A tryptophan on a helix near the C terminus marks the site considered here, on a DUF4304 domain-containing protein from Flavobacteriales. The site combines nonpolar and acidic helical residues with a neighbouring set of strands.

Target sequence: MKPNQYLFEKFKNLLNEEFSQEINKYEDGNHLTIADTGFWISVDDKELIIGFGLNHTHYNFDYDSMEDAIDTFFLLLTKKKKITDYSKGSRIFKTKVEIEVDNEELINLGTTATFPLKFWKKTELKTSYSNELLKTEKVTEQWKELINYAQHYV

Starting nanobody: QVQLVESGGGLVQPGGSLRLSCAASGSISKFIRMGWYRQAPGEQRESVASMNSDGETKYADSVKGRFTISRDNAKNTVALQMNSLKPEDTAVYYCHAVKPKHFDLVSYWGQGTQVTVSS

Structure prediction before any mutation:
């Protein structure tokens, strides 16, 4: 089994166990969302994708670290996030996701932007917050298992 | 595991230029932020310039217009072009990078490279 498919199945099993009926499945089970949270994961023949709203990261394990994908997945589940959506004419064209670290510093996890179709309109900002979805202590063993898999993969 | 290696420091006259470079070695990694800090003797370490993985930049007010940060995400490298250097820019310059690890965000630091601006 390719590492992108393996990690996706492990992530899917964890999410199904913890969120049960709040999981929505699409694309023959290759895309999952947690209802009303913005959190999603997706897989295809080459890549694993981990996302939050419009913000997302692609992982191709020919080039990318499996440990990075695992750590990003668990970071997004276990940390409070500040989400800023930028819109023009009711259409979101840019999303920023930030995590608060010690001493209240915000670190940008990533910004995703598209061309704003109504570029002549004022930019409006909407800030929202997503609390931790799971406690760290509930998922520490799954994290260890997956990190161990990544470290021994050749 | 991850090591940051700086290069390009040295002695330069006021008004001169230097280019600092930093490479991450030892692993394939996606850093969410890379950048530069500096520390002069007896001072606190301060942020100089940073760039997120999406290309968003930040600069200290004291270097805006004179310094330019650039990244090569494929090579995990970051560079700082320093123009119009002043004696006040004399410091040890540190490469800095951030990524998720073990349920948190973790900082990695280089060893530092000395920049001296003096007549």
């Amino acid at each position: 089994m390719k590492p992108n498919q393996y990690l996706f199945e492990k992530f899917k099993n964890l999410l199904n166990e913890e969120f049960s009926q709040e999981i929505n499945k699409y694309e023959d089970g290759n895309h999952l969302t947690i209802a009303d949270t913005g959190f999603w994961i997706s897989v295809d023949d080459k890549e694993l994708i981990i996302g939050f709203g419009l913000n997302h990261t692609h992982y191709n394990f020919d080039y990318d670290s499996m440990e990075d994908a695992i750590d990003t997945f668990f970071l997004l589940l276990t940390k409070k996030k500040k989400i800023t959506d930028y819109s023009k004419g009711s259409r979101i064209f840019k999303t920023k996701v930030e995590i608060e670290v010690d001493n209240e510093e915000l670190i940008n996890l990533g910004t995703t932007a598209t061309f704003p179709l109504k570029f002549w309109k004022k930019t409006e900002l909407k800030t929202s917050y997503s609390n931790e979805l799971l406690k760290t202590e509930k998922v520490t063993e799954q994290w260890k298992e997956l990190i161990n898999y990544a470290q021994h993969y050749v | 595991q991850v090591q940051l290696v700086e290069s390009g420091g040295g002695l330069v006259q006021p008004g001169g230029s230097l280019r600092l470079s930093c490479a991450a070695s030892g692993s394939i990694s996606k850093f969410i932020r890379m950048g530069w800090y500096r520390q002069a003797p007896g001072e606190q370490r301060e942020s100089v310039a940073s760039m997120n993985s999406d290309g968003e930049t930040k600069y200290a007010d004291s270097v805006k217009g004179r310094f330019t940060i650039s990244r090569d995400n494929a090579k995990n490298t970051v560079a700082l072009q320093m123009n119009s250097l002043k004696p006040e820019d004399t410091a040890v310059y540190y490469c800095h990078a951030v990524k998720p690890k073990h349920f948190d965000l973790v900082s990695y630091w280089g060893q530092g490279t000395q920049v001296t601006v003096s007549s």

All structures and binding outcomes described here were computed, not measured.

In the starting model, the binder's CDR3 placed H102 and F103 against that tryptophan, W143. CDR1 lay near target D64 and D68, and CDR2 met target N108 and T111. Each variant was made from the running best, initially this design.

The binder mutation K30R, in CDR1, was predicted to bind more weakly. Lysine had rested against target T57 and Y59 and formed a salt bridge with D64. Arginine keeps the charge, so its broader tip may have suited this arrangement less well, although the variant could not be placed reliably.

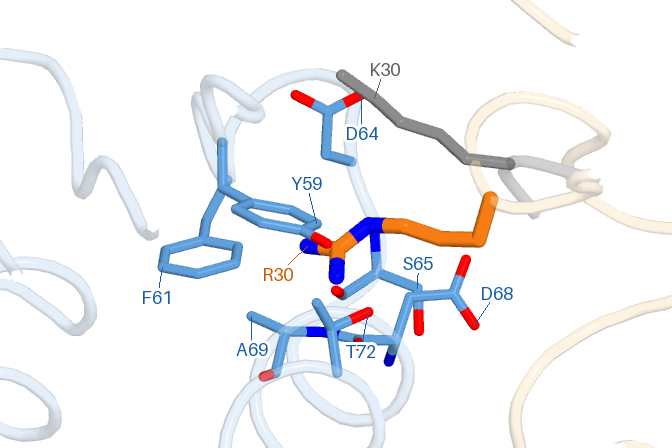
K30R is overlaid on the earlier pose near target Y59, D64 and D68, with the old side chain gray, the new one orange and target residues blue. Dashes in these pictures mark polar contacts in a single prediction; a bond that most other predictions lack is treated as absent in the text.

L105M, in CDR3, made binding less likely, by the model. Leucine had touched the nonpolar target residues L75, V101 and I107. Flexible methionine may have fitted them less snugly, but its position was uncertain.

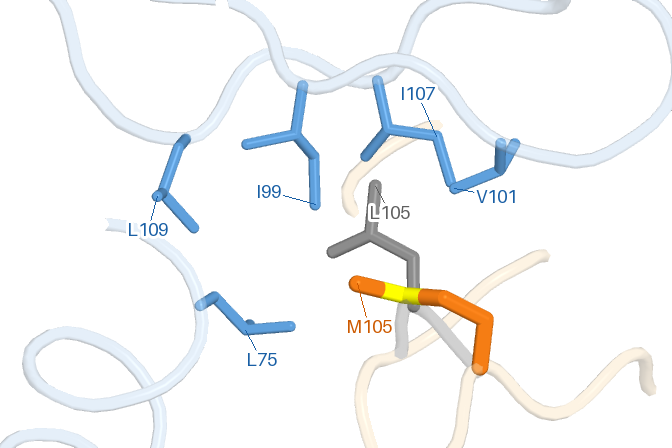
L105M is shown with target L75, V101 and I107.

K99F+H102Y+L105E was also predicted to bind more weakly, and gave no dependable pose. It removed the lysine paired with target D68, enlarged a ring beside W143 and put a charge where leucine had met nonpolar side chains. Any of these could have contributed.

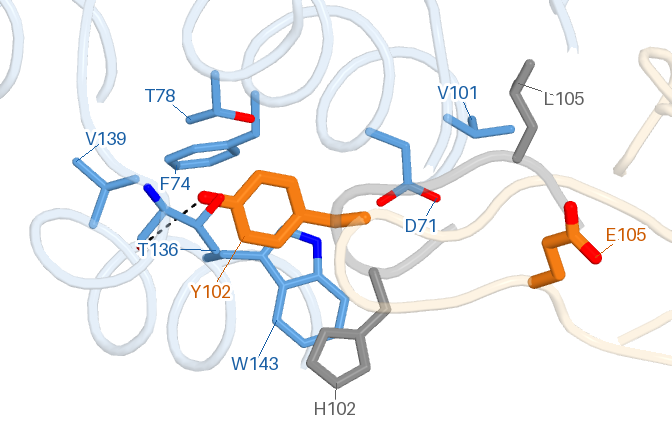
H102Y and L105E are shown with target D71, V101 and W143.

With S29P, the nanobody was far less likely to bind, by the model. Serine had only grazed target D68, so lost contacts explain little. Proline may have distorted the CDR1 backbone, though no reliable structure confirmed this.

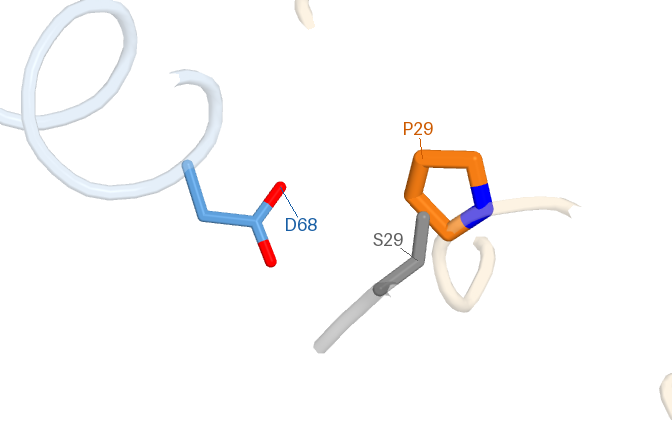
S29P is shown beside target D68.

D54N, in CDR2, weakened predicted binding. Aspartate had hydrogen-bonded to the backbone of target T111, and a neutral amide may be a poorer acceptor there. The variant's placement was unresolved, and the starting design remained the running best.

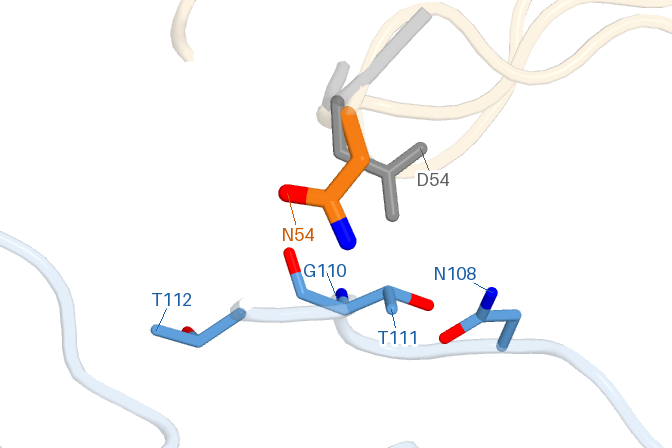
D54N is overlaid on the earlier pose near target N108 and T111.

N52E, also in CDR2, was predicted to bind far more tightly. Asparagine had scarcely reached target N108, whereas glutamate lay against it and hydrogen-bonded to its backbone, probably helped by its extra length. Binder D54 also gained a hydrogen bond to N108, binder I32 met target I107, and the backbone of binder F103 bonded to target K79. N52E was carried forward.

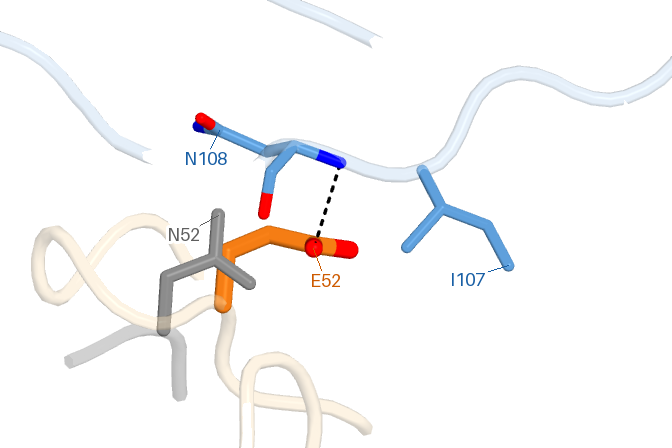
N52E is shown with target I107 and N108.

S29M+K30R+H102I was far less likely to bind than the new running best, by the model. It replaced a lightly engaged serine, the lysine paired with target D64 and the histidine against target W143. With no trustworthy pose, their effects could not be separated.

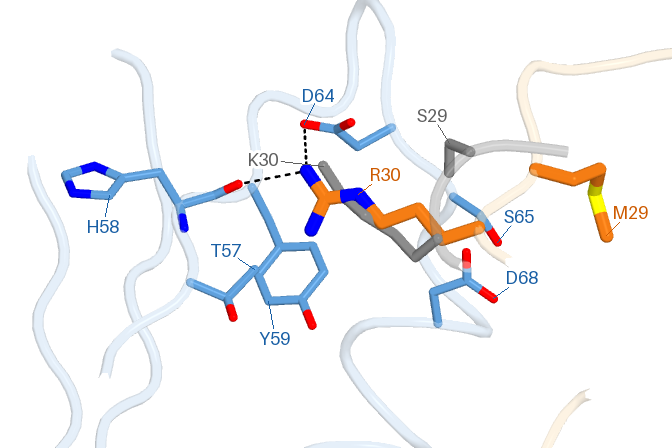
K30R and S29M are shown with target Y59, D64 and D68.

H102I alone was predicted to bind much more weakly. Histidine had touched target W143 while its backbone bonded to D71. Isoleucine, which branches close to the backbone, may have fitted poorly in the loop as it then stood, but the model could not settle on a placement.

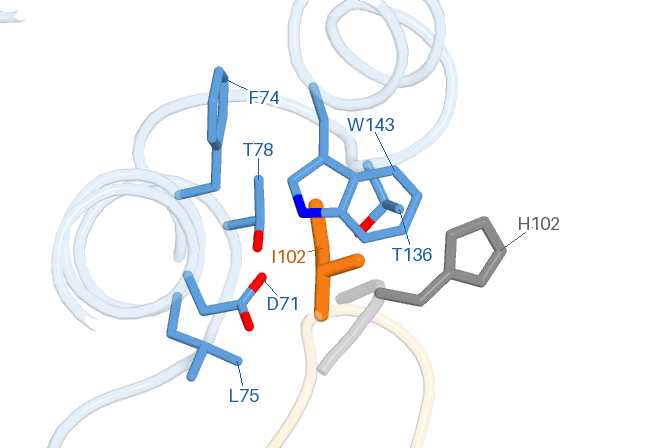
H102I is shown with target D71, F74 and W143.

I32N+H102I+F103I was predicted to bind far more tightly, and became the running best. The pose shifted. Binder F103 had occupied the nonpolar patch around target F74, T136 and W143; now I102 touched those residues and L75, with a backbone bond to K79, while I103 retained only W143. In CDR1, N32 kept contact with target I107, gave up L109 and added a hydrogen bond to the N108 backbone. Binder S29 gained a bond to target S65, and binder K30 lost its salt bridge with D64.

H102I had thus been harmful alone but was accommodated in company. Shrinking residue 103 plausibly made room for it, although no single mutation can be credited with the gain.

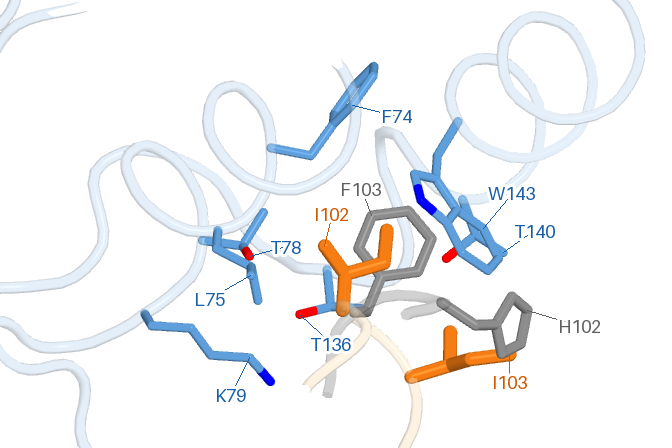
F103I and H102I are shown with target F74, L75, T136 and W143.

S29K+D54W+K99V made binding far less likely, by the model. In a shifted pose, K29 formed a salt bridge with target D64, but valine at 99 forfeited the one with D68. Tryptophan at 54 lost the bonds to target N108 and T111, and binder E52 also left N108. These losses apparently outweighed the new ion pair.

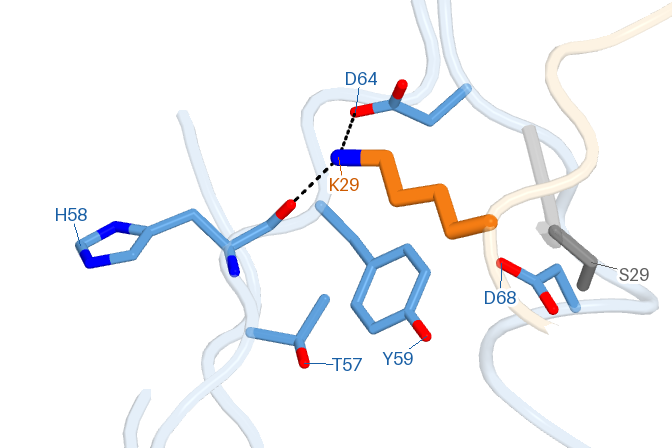
S29K is shown near target H58, D64 and D68, with the old binder overlaid on the new pose.

S29M+L105T+V106G was predicted to bind about as tightly as the running best, and was not kept. Methionine lost serine's bonds to target S65 and D68, while threonine traded contact with target I107 for a hydrogen bond to target D102. Binder position 106 had no consistent partner before or after. Gains and losses may have cancelled.

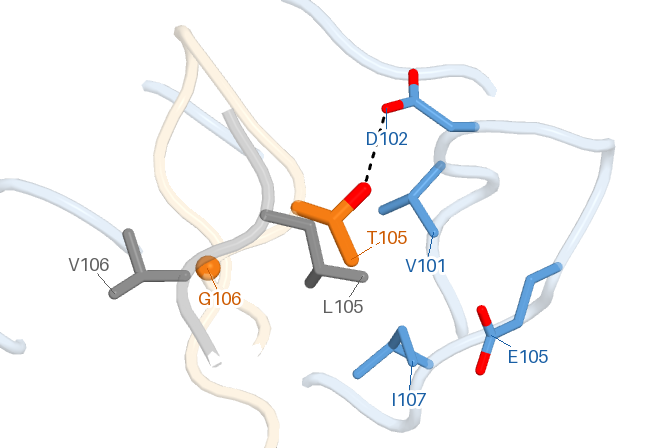
L105T and V106G are shown with target V101, D102 and I107.

For N32Y+K99R+P100F, predicted binding was much weaker. Tyrosine touched target I107 and L109 but lacked the bond to the N108 backbone, and arginine did not maintain the salt bridge with D68. Phenylalanine kept proline's contacts with target L75 and I99, while neighbouring binder K101 lost D71 and W143. The larger rings seemingly did not compensate for the missing polar interactions.

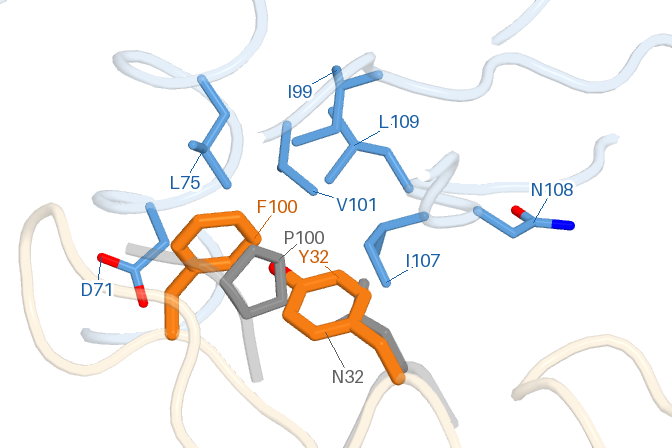
P100F and N32Y are shown with target L75, I99, I107 and N108.

I102Y left the nanobody far less likely to bind, by the model. Tyrosine kept target F74 and W143 and hydrogen-bonded to T140 and the T136 backbone, but lost L75 and the backbone bond to K79. Further away, binder I28 and S29 let go of target S65. The local contacts alone do not explain the result; the larger ring may have disturbed how CDR1 was seated.

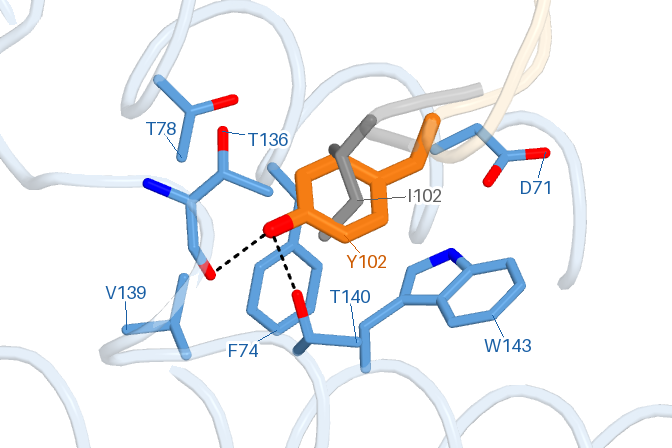
I102Y is shown with target F74, T136, T140 and W143.

S29E+E56T+K101Y was predicted to bind far more weakly. Position 29 lost its hydrogen bonds, threonine gave up the salt bridge with target K96, and tyrosine stayed against target D71 and W143 without lysine's ion pair. Poorer charge matching is a likely cause, especially with a glutamate placed near acidic D68.

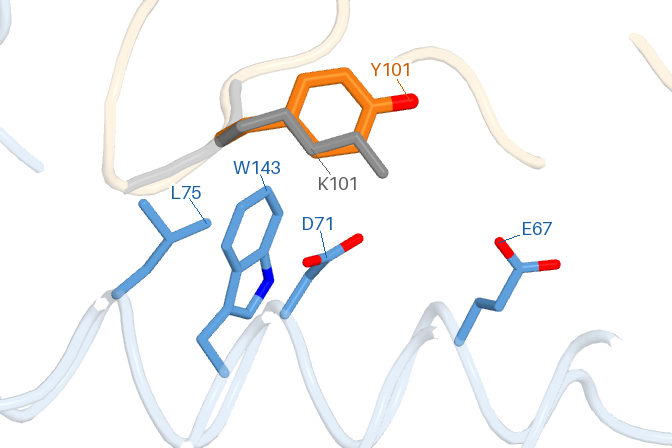
K101Y is shown with target D71 and W143.

K30R, repeated on this running best, left predicted binding essentially unchanged and was not adopted. Both residues bonded to target D68 through the backbone, which either can supply. The earlier penalty probably depended on lysine side-chain contacts that this pose no longer used.

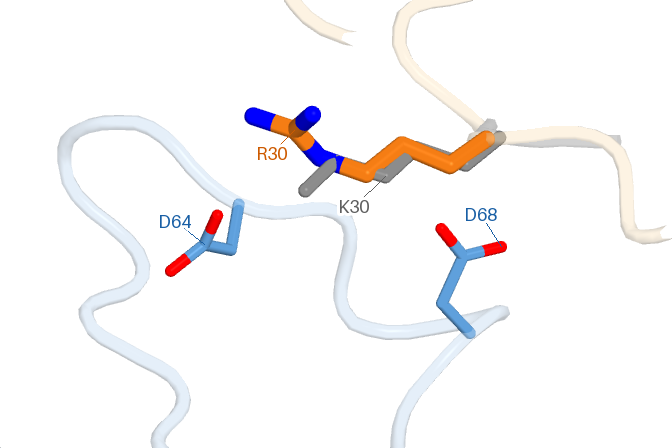
K30R is shown with target D64 and D68.

R33G+D54E+L105F was much less likely to bind, by the model. Glycine removed a salt bridge with target E105 and a bond to the target L106 backbone. Glutamate at 54 lost target N108 and T111 despite keeping the charge. Phenylalanine added contact with target V101, apparently too little to offset these losses along the strand.

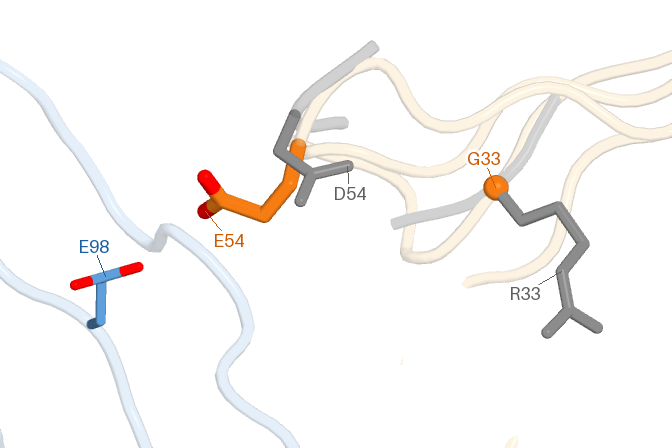
D54E and R33G are shown with target E98, with the old binder overlaid on the new pose.

The best design overall was I32N+N52E+H102I+F103I. It was predicted to bind far more tightly than the start, with a confidently modelled interface.

Final sequence: QVQLVESGGGLVQPGGSLRLSCAASGSISKFNRMGWYRQAPGEQRESVASMESDGETKYADSVKGRFTISRDNAKNTVALQMNSLKPEDTAVYYCHAVKPKIIDLVSYWGQGTQVTVSS

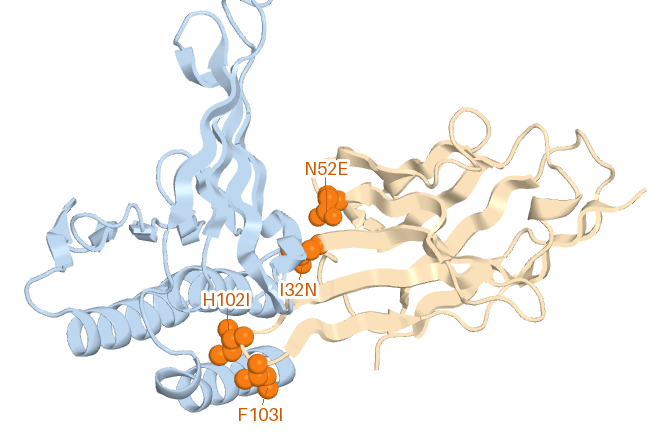
The final complex is shown with the target pale blue, the binder pale orange and the mutated side chains as orange spheres.

For this target, the predictions favored polar side chains of suitable reach along the exposed strand: binder N32 and E52 at the N108 backbone, and D54 at N108 and T111. On the nonpolar surface they favored compact aliphatic residues, with binder I102 accompanied by I103 near W143, and P100 against target L75 and I107. Around these, binder S29 bonded to target S65 and D68, and binder R33, E56, K99 and K101 paired with target E105, K96, D68 and D71, respectively, although those charges were changed only in combinations.

The predictions disfavored proline at binder position 29, tyrosine at 102, isoleucine at 102 without its accompanying mutations, the tested replacements of D54, and combinations that exchanged salt bridges or strand hydrogen bonds for bulk.